Researcher: The target is YhbY, an RNA-binding ribosome assembly protein from Fluviispira, possibly just one domain of it.

Target sequence: MARDIKQHKFSEILSSEQKAKLKGKAHHLKSTVQVGSQGFSETVVKEILLALEKHELIKVQLPGNSDAEAKNSQKDEIAQLLPKHTHVIGRIGRSLILYFEKEPSEAKITLKSL

Starting minibinder: PSELKRLVMEHRRRAKEKGKYDEESRKLVNMLFYRAEYVDERRRRNGGRESKAEREAIRLVRSILRELQ

Predicted complex (target, then binder):
Amino acid sequence: MARDIKQHKFSEILSSEQKAKLKGKAHHLKSTVQVGSQGFSETVVKEILLALEKHELIKVQLPGNSDAEAKNSQKDEIAQLLPKHTHVIGRIGRSLILYFEKEPSEAKITLKSL
Amino acid sequence: PSELKRLVMEHRRRAKEKGKYDEESRKLVNMLFYRAEYVDERRRRNGGRESKAEREAIRLVRSILRELQ
């Protein structure tokens, strides 16, 4: 049972300004996780979760040559795989940008410092 | 309480009892706990109905947890 004395209030929705700033930071990142033709396999999901915990802001490179319908399906699919407090920031090319919000005391990237 | 959340919490209890708990495994289990909370919240917002996506998530998490034992 997770009971804290005082909990940080996590964001439910990030502002457009916050997303733009995070997307700017992500632009300089290398792709952290590459999703192959097998899609969101168990191995890929583990890799995404560990990358989010470690780096907080990551790029997930989706398979290339996807049409709009496939891209929407991939976005919906990955949204079902994400942990709580993880935000879909946007897209840069074939990469989907994800941000895992930690408590400020543990965070490397805080929303306040943007 | 979701089945997913109970599975993660039970795994954590068993791993602690066996003393088999490296740092990477602990971090992964913690992330799976946050995923379970997300699924719980979506389920409550959808009137408590289990979705096809929720069933797939449970299957996947069970497989991941089994490998960690």

What is the site like?

Modeller: The binder's second and third helices lie against target helices and nearby loops, where hydrophobic L49, L50, L81 and P83 sit among charged residues such as E42, K46 and E53. All structures and binding outcomes here are computed predictions, not measurements.

Researcher: What about changing the binder's R to E at position 14, D to E at 40 and E to S at 67?

Modeller: Predicted binding stays about the same. Positions 14 and 40 have no steady target contact before or after. S67, in helix 3, gives up a salt bridge to the target's K46 but also escapes its like-charged E42, so the effects may cancel.

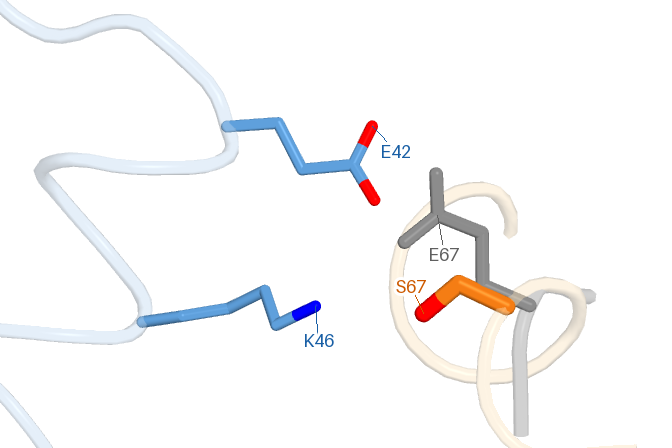
E to S at position 67 near target E42 and K46, with the old side chain gray, the new orange and target residues blue. Here and below, any dashes link polar atoms that lie close in one sampled model; the text goes by what most predictions agree on, which may be fewer bonds.

Researcher: And L to H at position 28?

Modeller: This is predicted to impair binding severely. L28, in helix 2, nestles against the target's K46, L49 and L50, and the mutant has no reliable docking arrangement. Polar histidine probably suits that greasy patch poorly.

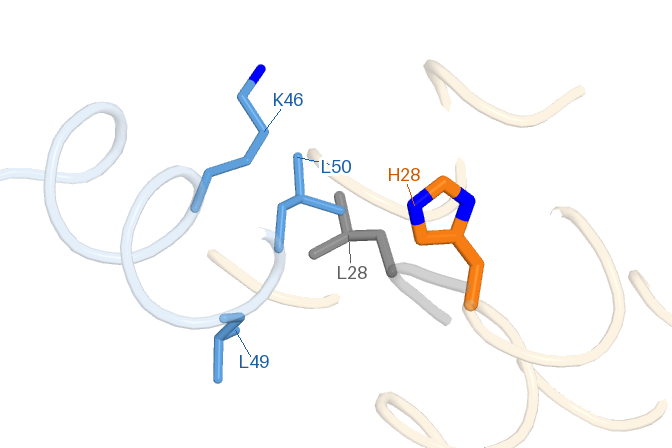
L to H at position 28, with target K46, L49 and L50.

Researcher: K to R at position 27?

Modeller: That leaves predicted binding essentially unchanged. Either positive side chain reaches from helix 2 to lie against the target's E53 and form a salt bridge.

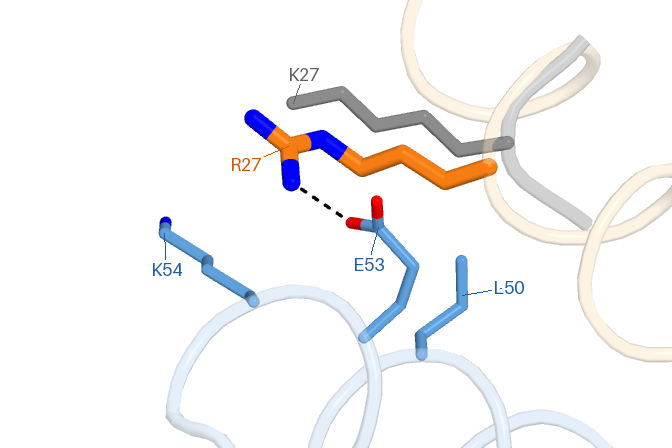
K to R at position 27, with target L50, E53 and K54.

Researcher: What does N to R at position 30 do?

Modeller: It makes little difference to predicted binding. N30, in helix 2, has no steady partner, while arginine forms salt bridges with the target's E53 and E106. The new contacts don't explain the flat result, and the starting design remains the parent.

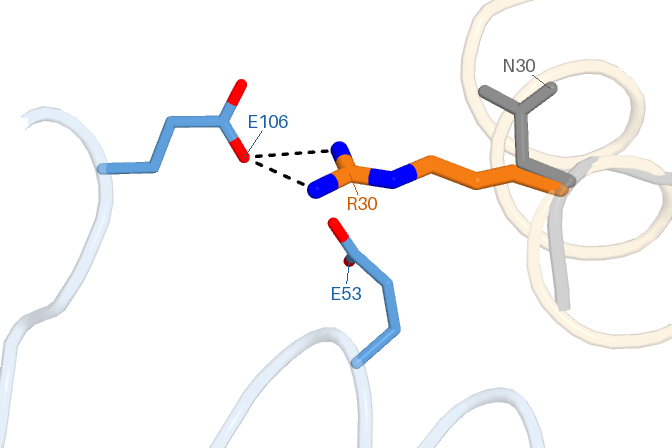
N to R at position 30, with target E53 and E106.

Researcher: R to Y at position 42?

Modeller: The change is predicted to impair binding. The binder's R42, in helix 2, hydrogen-bonds to the target's Q80, which tyrosine only grazes. The binder's I64 also loses contact with target K46. A stiff ring may be unable to match arginine's reach.

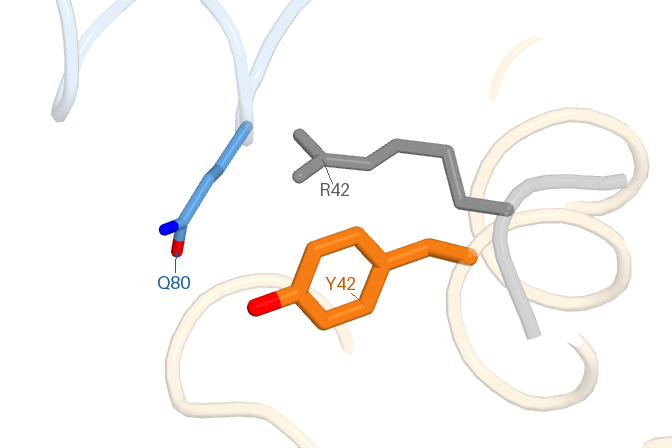
R to Y at position 42, with target Q80.

Researcher: How about R to I at position 35, Y to I at 38 and R to K at 45?

Modeller: Together they are predicted to impair binding greatly, leaving no dependable model of the complex. In the parent's helix 2, R35 hydrogen-bonds to the target backbone at Q80 and L81, Y38 rests on target K84, and R45 pairs with target E12. Two beta-branched isoleucines might weaken the helix, but no change is isolated.

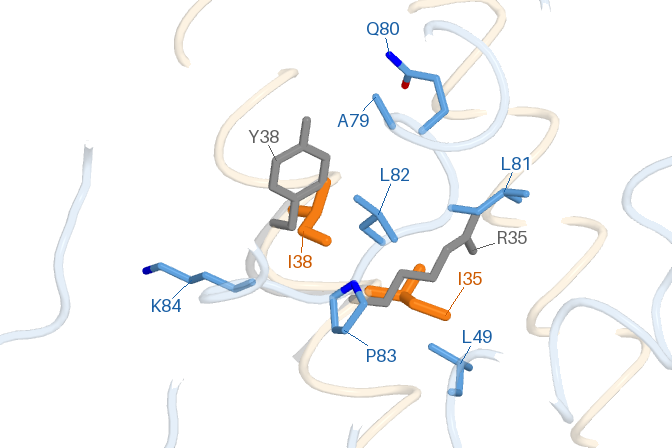
Y to I at position 38 and R to I at 35, overlaid on the parent's pose, with target L49 and A79 through K84.

Researcher: M to E at position 31, Y to W at 34 and E to N at 67?

Modeller: This mutant is predicted to impair binding sharply, and its placement is uncertain. The parent's M31 sits among target L49, L52, E53, P83 and F100, with its Y34 against target P83, H85 and F100. Burying a negative charge at 31 is a plausible cause, though the other changes may contribute.

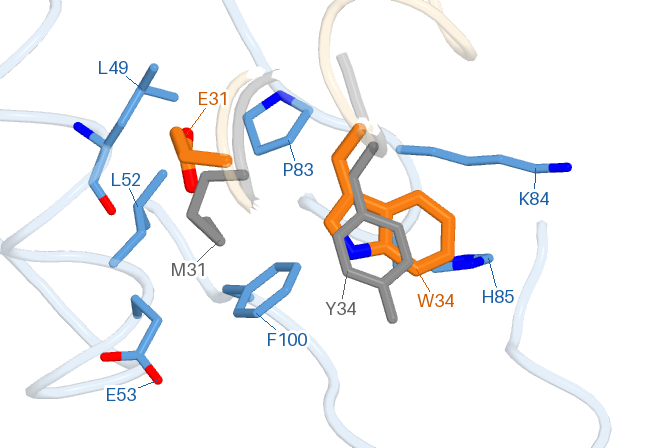
Y to W at position 34 and M to E at 31, superimposed on the parent's pose, with target L49, L52, E53, P83, K84, H85 and F100.

Researcher: K to F at position 27, R to M at 45 and L to M at 60?

Modeller: The set is predicted to impair binding heavily, with no trustworthy docking. It removes the charges that pair with the target's E53 and E12, and alters a helix 3 residue touching target E42 and V45. The lost salt bridges may matter, but the effects can't be separated.

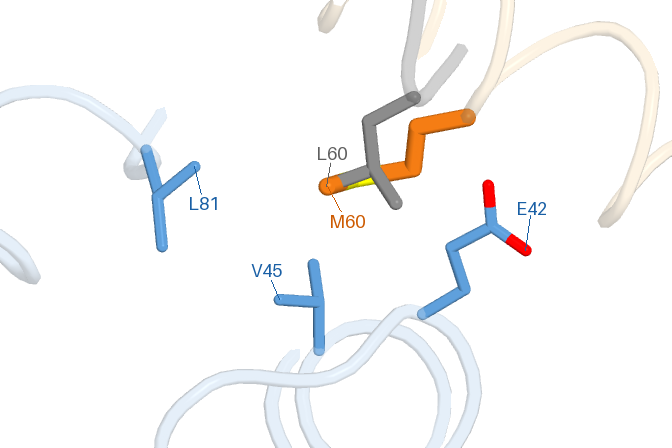
L to M at position 60, with target E42, V45 and L81.

Researcher: E to F at position 67 alone?

Modeller: By itself, it is predicted to impair binding drastically, and the model finds no convincing fit. The serine mutant tolerates losing the salt bridge to target K46, so the likelier problem is a bulky hydrophobic ring between the target's charged E42 and K46.

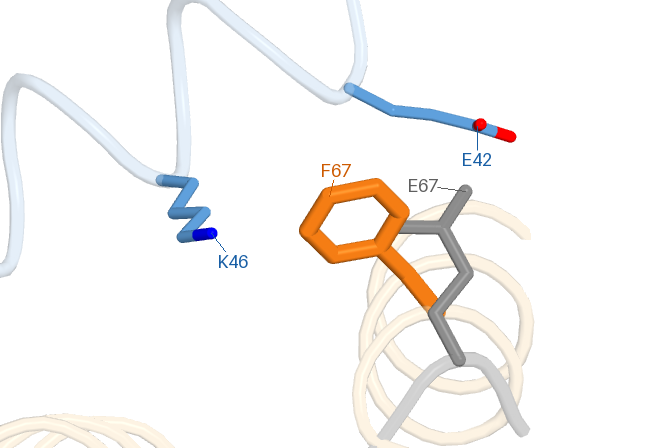
E to F at position 67, with target E42 and K46.

Researcher: Y to L at position 34?

Modeller: Predicted binding holds level. Leucine loses the target's H85 but lies against its P83, K84 and F100. The hydrogen bond to K84 survives, since it joins the two backbones. The ring seems dispensable, and the parent stays as it is.

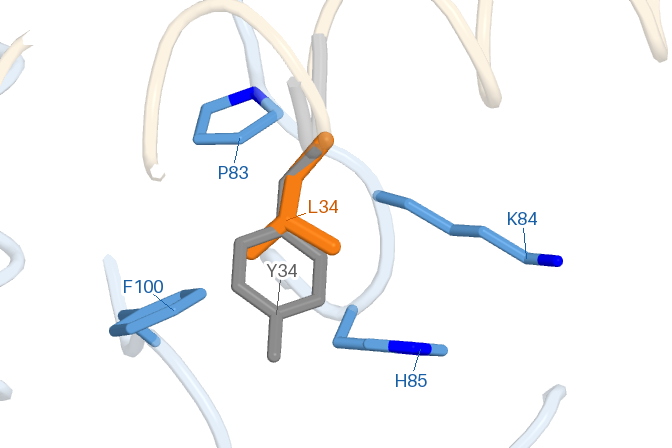
Y to L at position 34, with target P83, K84, H85 and F100.

Researcher: K to R at position 27, Y to R at 38 and E to R at 56?

Modeller: The combination is predicted to improve binding greatly, and becomes the parent. R27 keeps the salt bridge to target E53 and adds contact with K54, while R38 still rests on target K84. In helix 3, E56 has no steady partner, whereas R56 hydrogen-bonds to the target's F40 backbone and pairs with its E77. That makes R56 a likely contributor, though it is never tested alone.

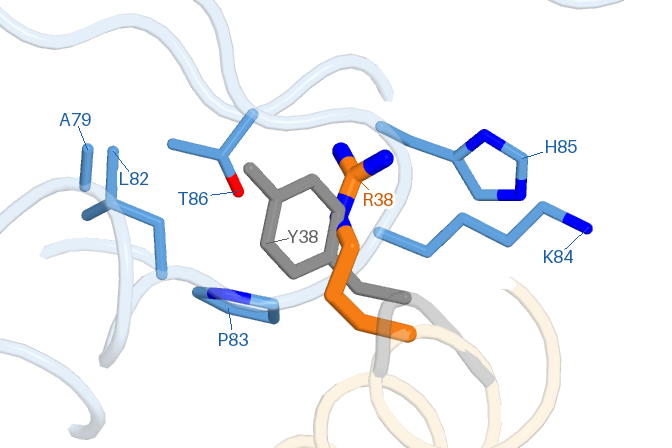
Y to R at position 38, with target A79 and L82 through T86.

Researcher: And N to R at position 30 on this parent?

Modeller: Here it is predicted to improve binding, and is carried forward. N30 only brushes the target's E53, while R30 lies against it and forms salt bridges to both E53 and E106, despite the target's positive K102 nearby. The binder's R56 and L60 also gain contact with target L81. The same change is neutral in the starting design, so its value seems to depend on context.

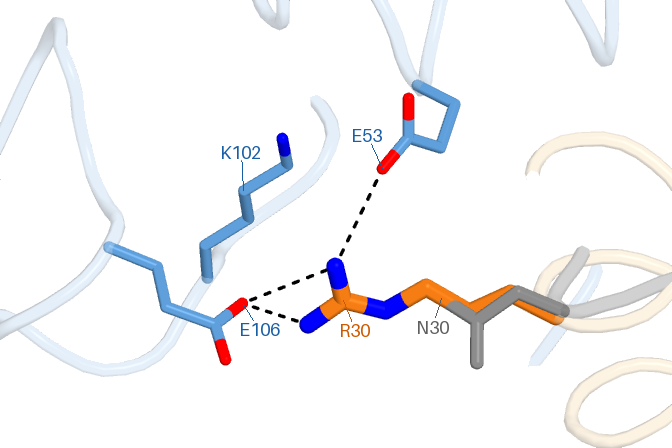
N to R at position 30, with target E53, K102 and E106.

Researcher: R to E at position 27, R to V at 38 and E to W at 67?

Modeller: These are predicted to impair binding substantially. E27 gains a salt bridge to target K54 but now faces the like-charged E53. V38 touches target P83 and K84, while W67 has no steady contact, and R56 loses its hydrogen bond to target F40. Charge reversal and another aromatic at 67 are both suspects.

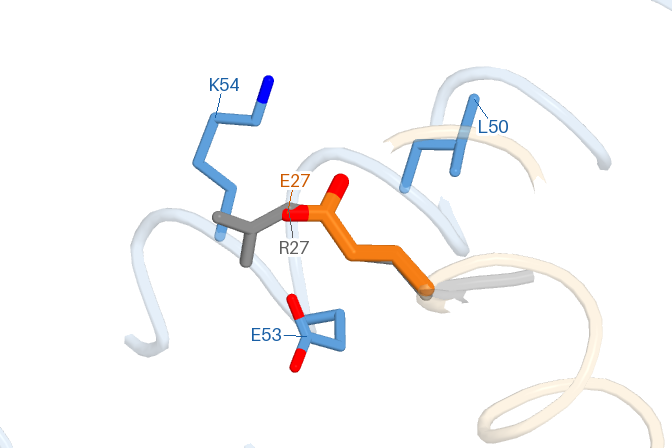
R to E at position 27, with target L50, E53 and K54.

Researcher: R to M at position 35?

Modeller: Methionine is predicted to improve binding, giving a new parent. It gives up arginine's hydrogen bonds to the target backbone and its contact with L81, and settles against the target's L49 and P83. The binder's R42 now bonds to the Q80 backbone, and its L60 gains target V45. A flexible nonpolar side chain probably suits this hydrophobic spot better than a charge.

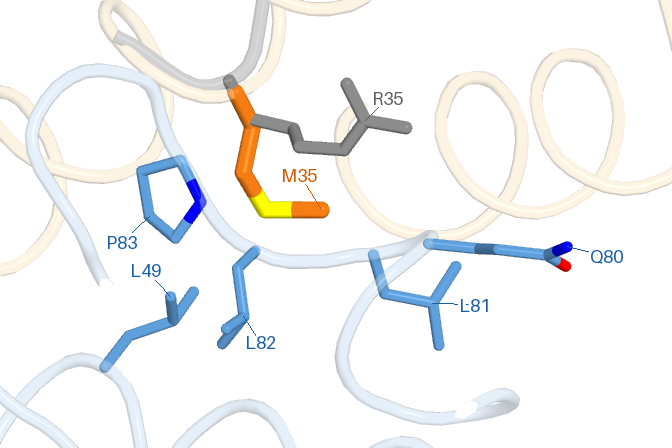
R to M at position 35, with target L49 and Q80 through P83.

Researcher: L to M at position 60 on its own?

Modeller: No real shift in binding is predicted. Both residues touch the target's E42, V45 and L81, although the binder's E37 and R42 lose packing with target K84 and Q80. Either hydrophobic side chain seems adequate, and leucine stays.

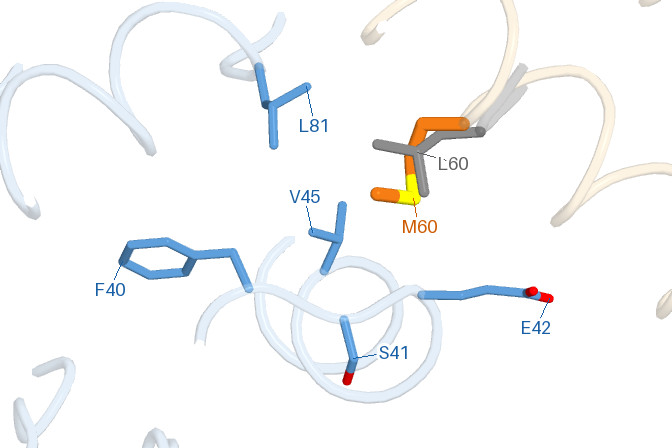
L to M at position 60, with target F40, S41, E42, V45 and L81.

Researcher: R to H at position 45?

Modeller: Predicted binding is much the same, so the parent stands. The binder's R45 hardly reaches the target's E12 in this parent, and histidine makes no steady contact, so there is apparently little to lose.

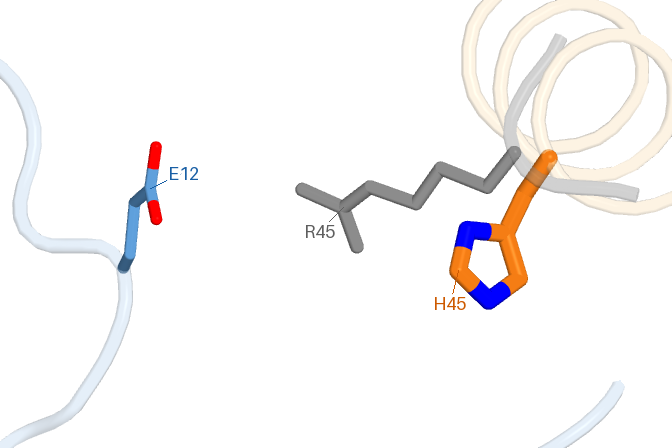
R to H at position 45, with target E12.

Researcher: Which design is best overall?

Modeller: The one carrying R27, R30, M35, R38 and R56. It is predicted to improve binding greatly over the start, with a confidently modelled interface.

Its sequence: PSELKRLVMEHRRRAKEKGKYDEESRRLVRMLFYMAERVDERRRRNGGRESKAERRAIRLVRSILRELQ

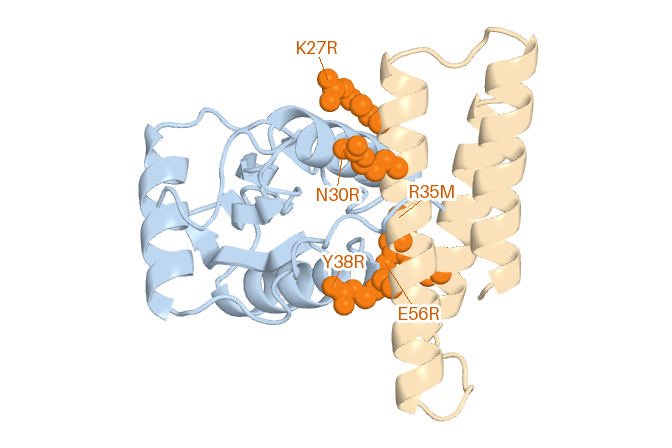
The whole final complex, with the target pale blue, the binder pale orange and side chains that differ from the start as orange spheres.

Researcher: What does this target want from a binder?

Modeller: The predictions favor a hydrophobic center on helix 2, with L28, M31, M35 and tyrosine or leucine at 34 covering the target's L49, L50, L52, P83 and F100. On helix 3, leucine or methionine at 60 covers target V45 and L81.

Around that center they favor long, positive side chains: at 27 and 30 for the target's E53 and E106, at 42 for its Q80, and probably at 56 for its E77 and F40 backbone.

They disfavor histidine at 28, tyrosine at 42 and a bulky aromatic at 67. A negative charge at 27 or 31 also looks worth avoiding, though that evidence comes only from mutants with several changes.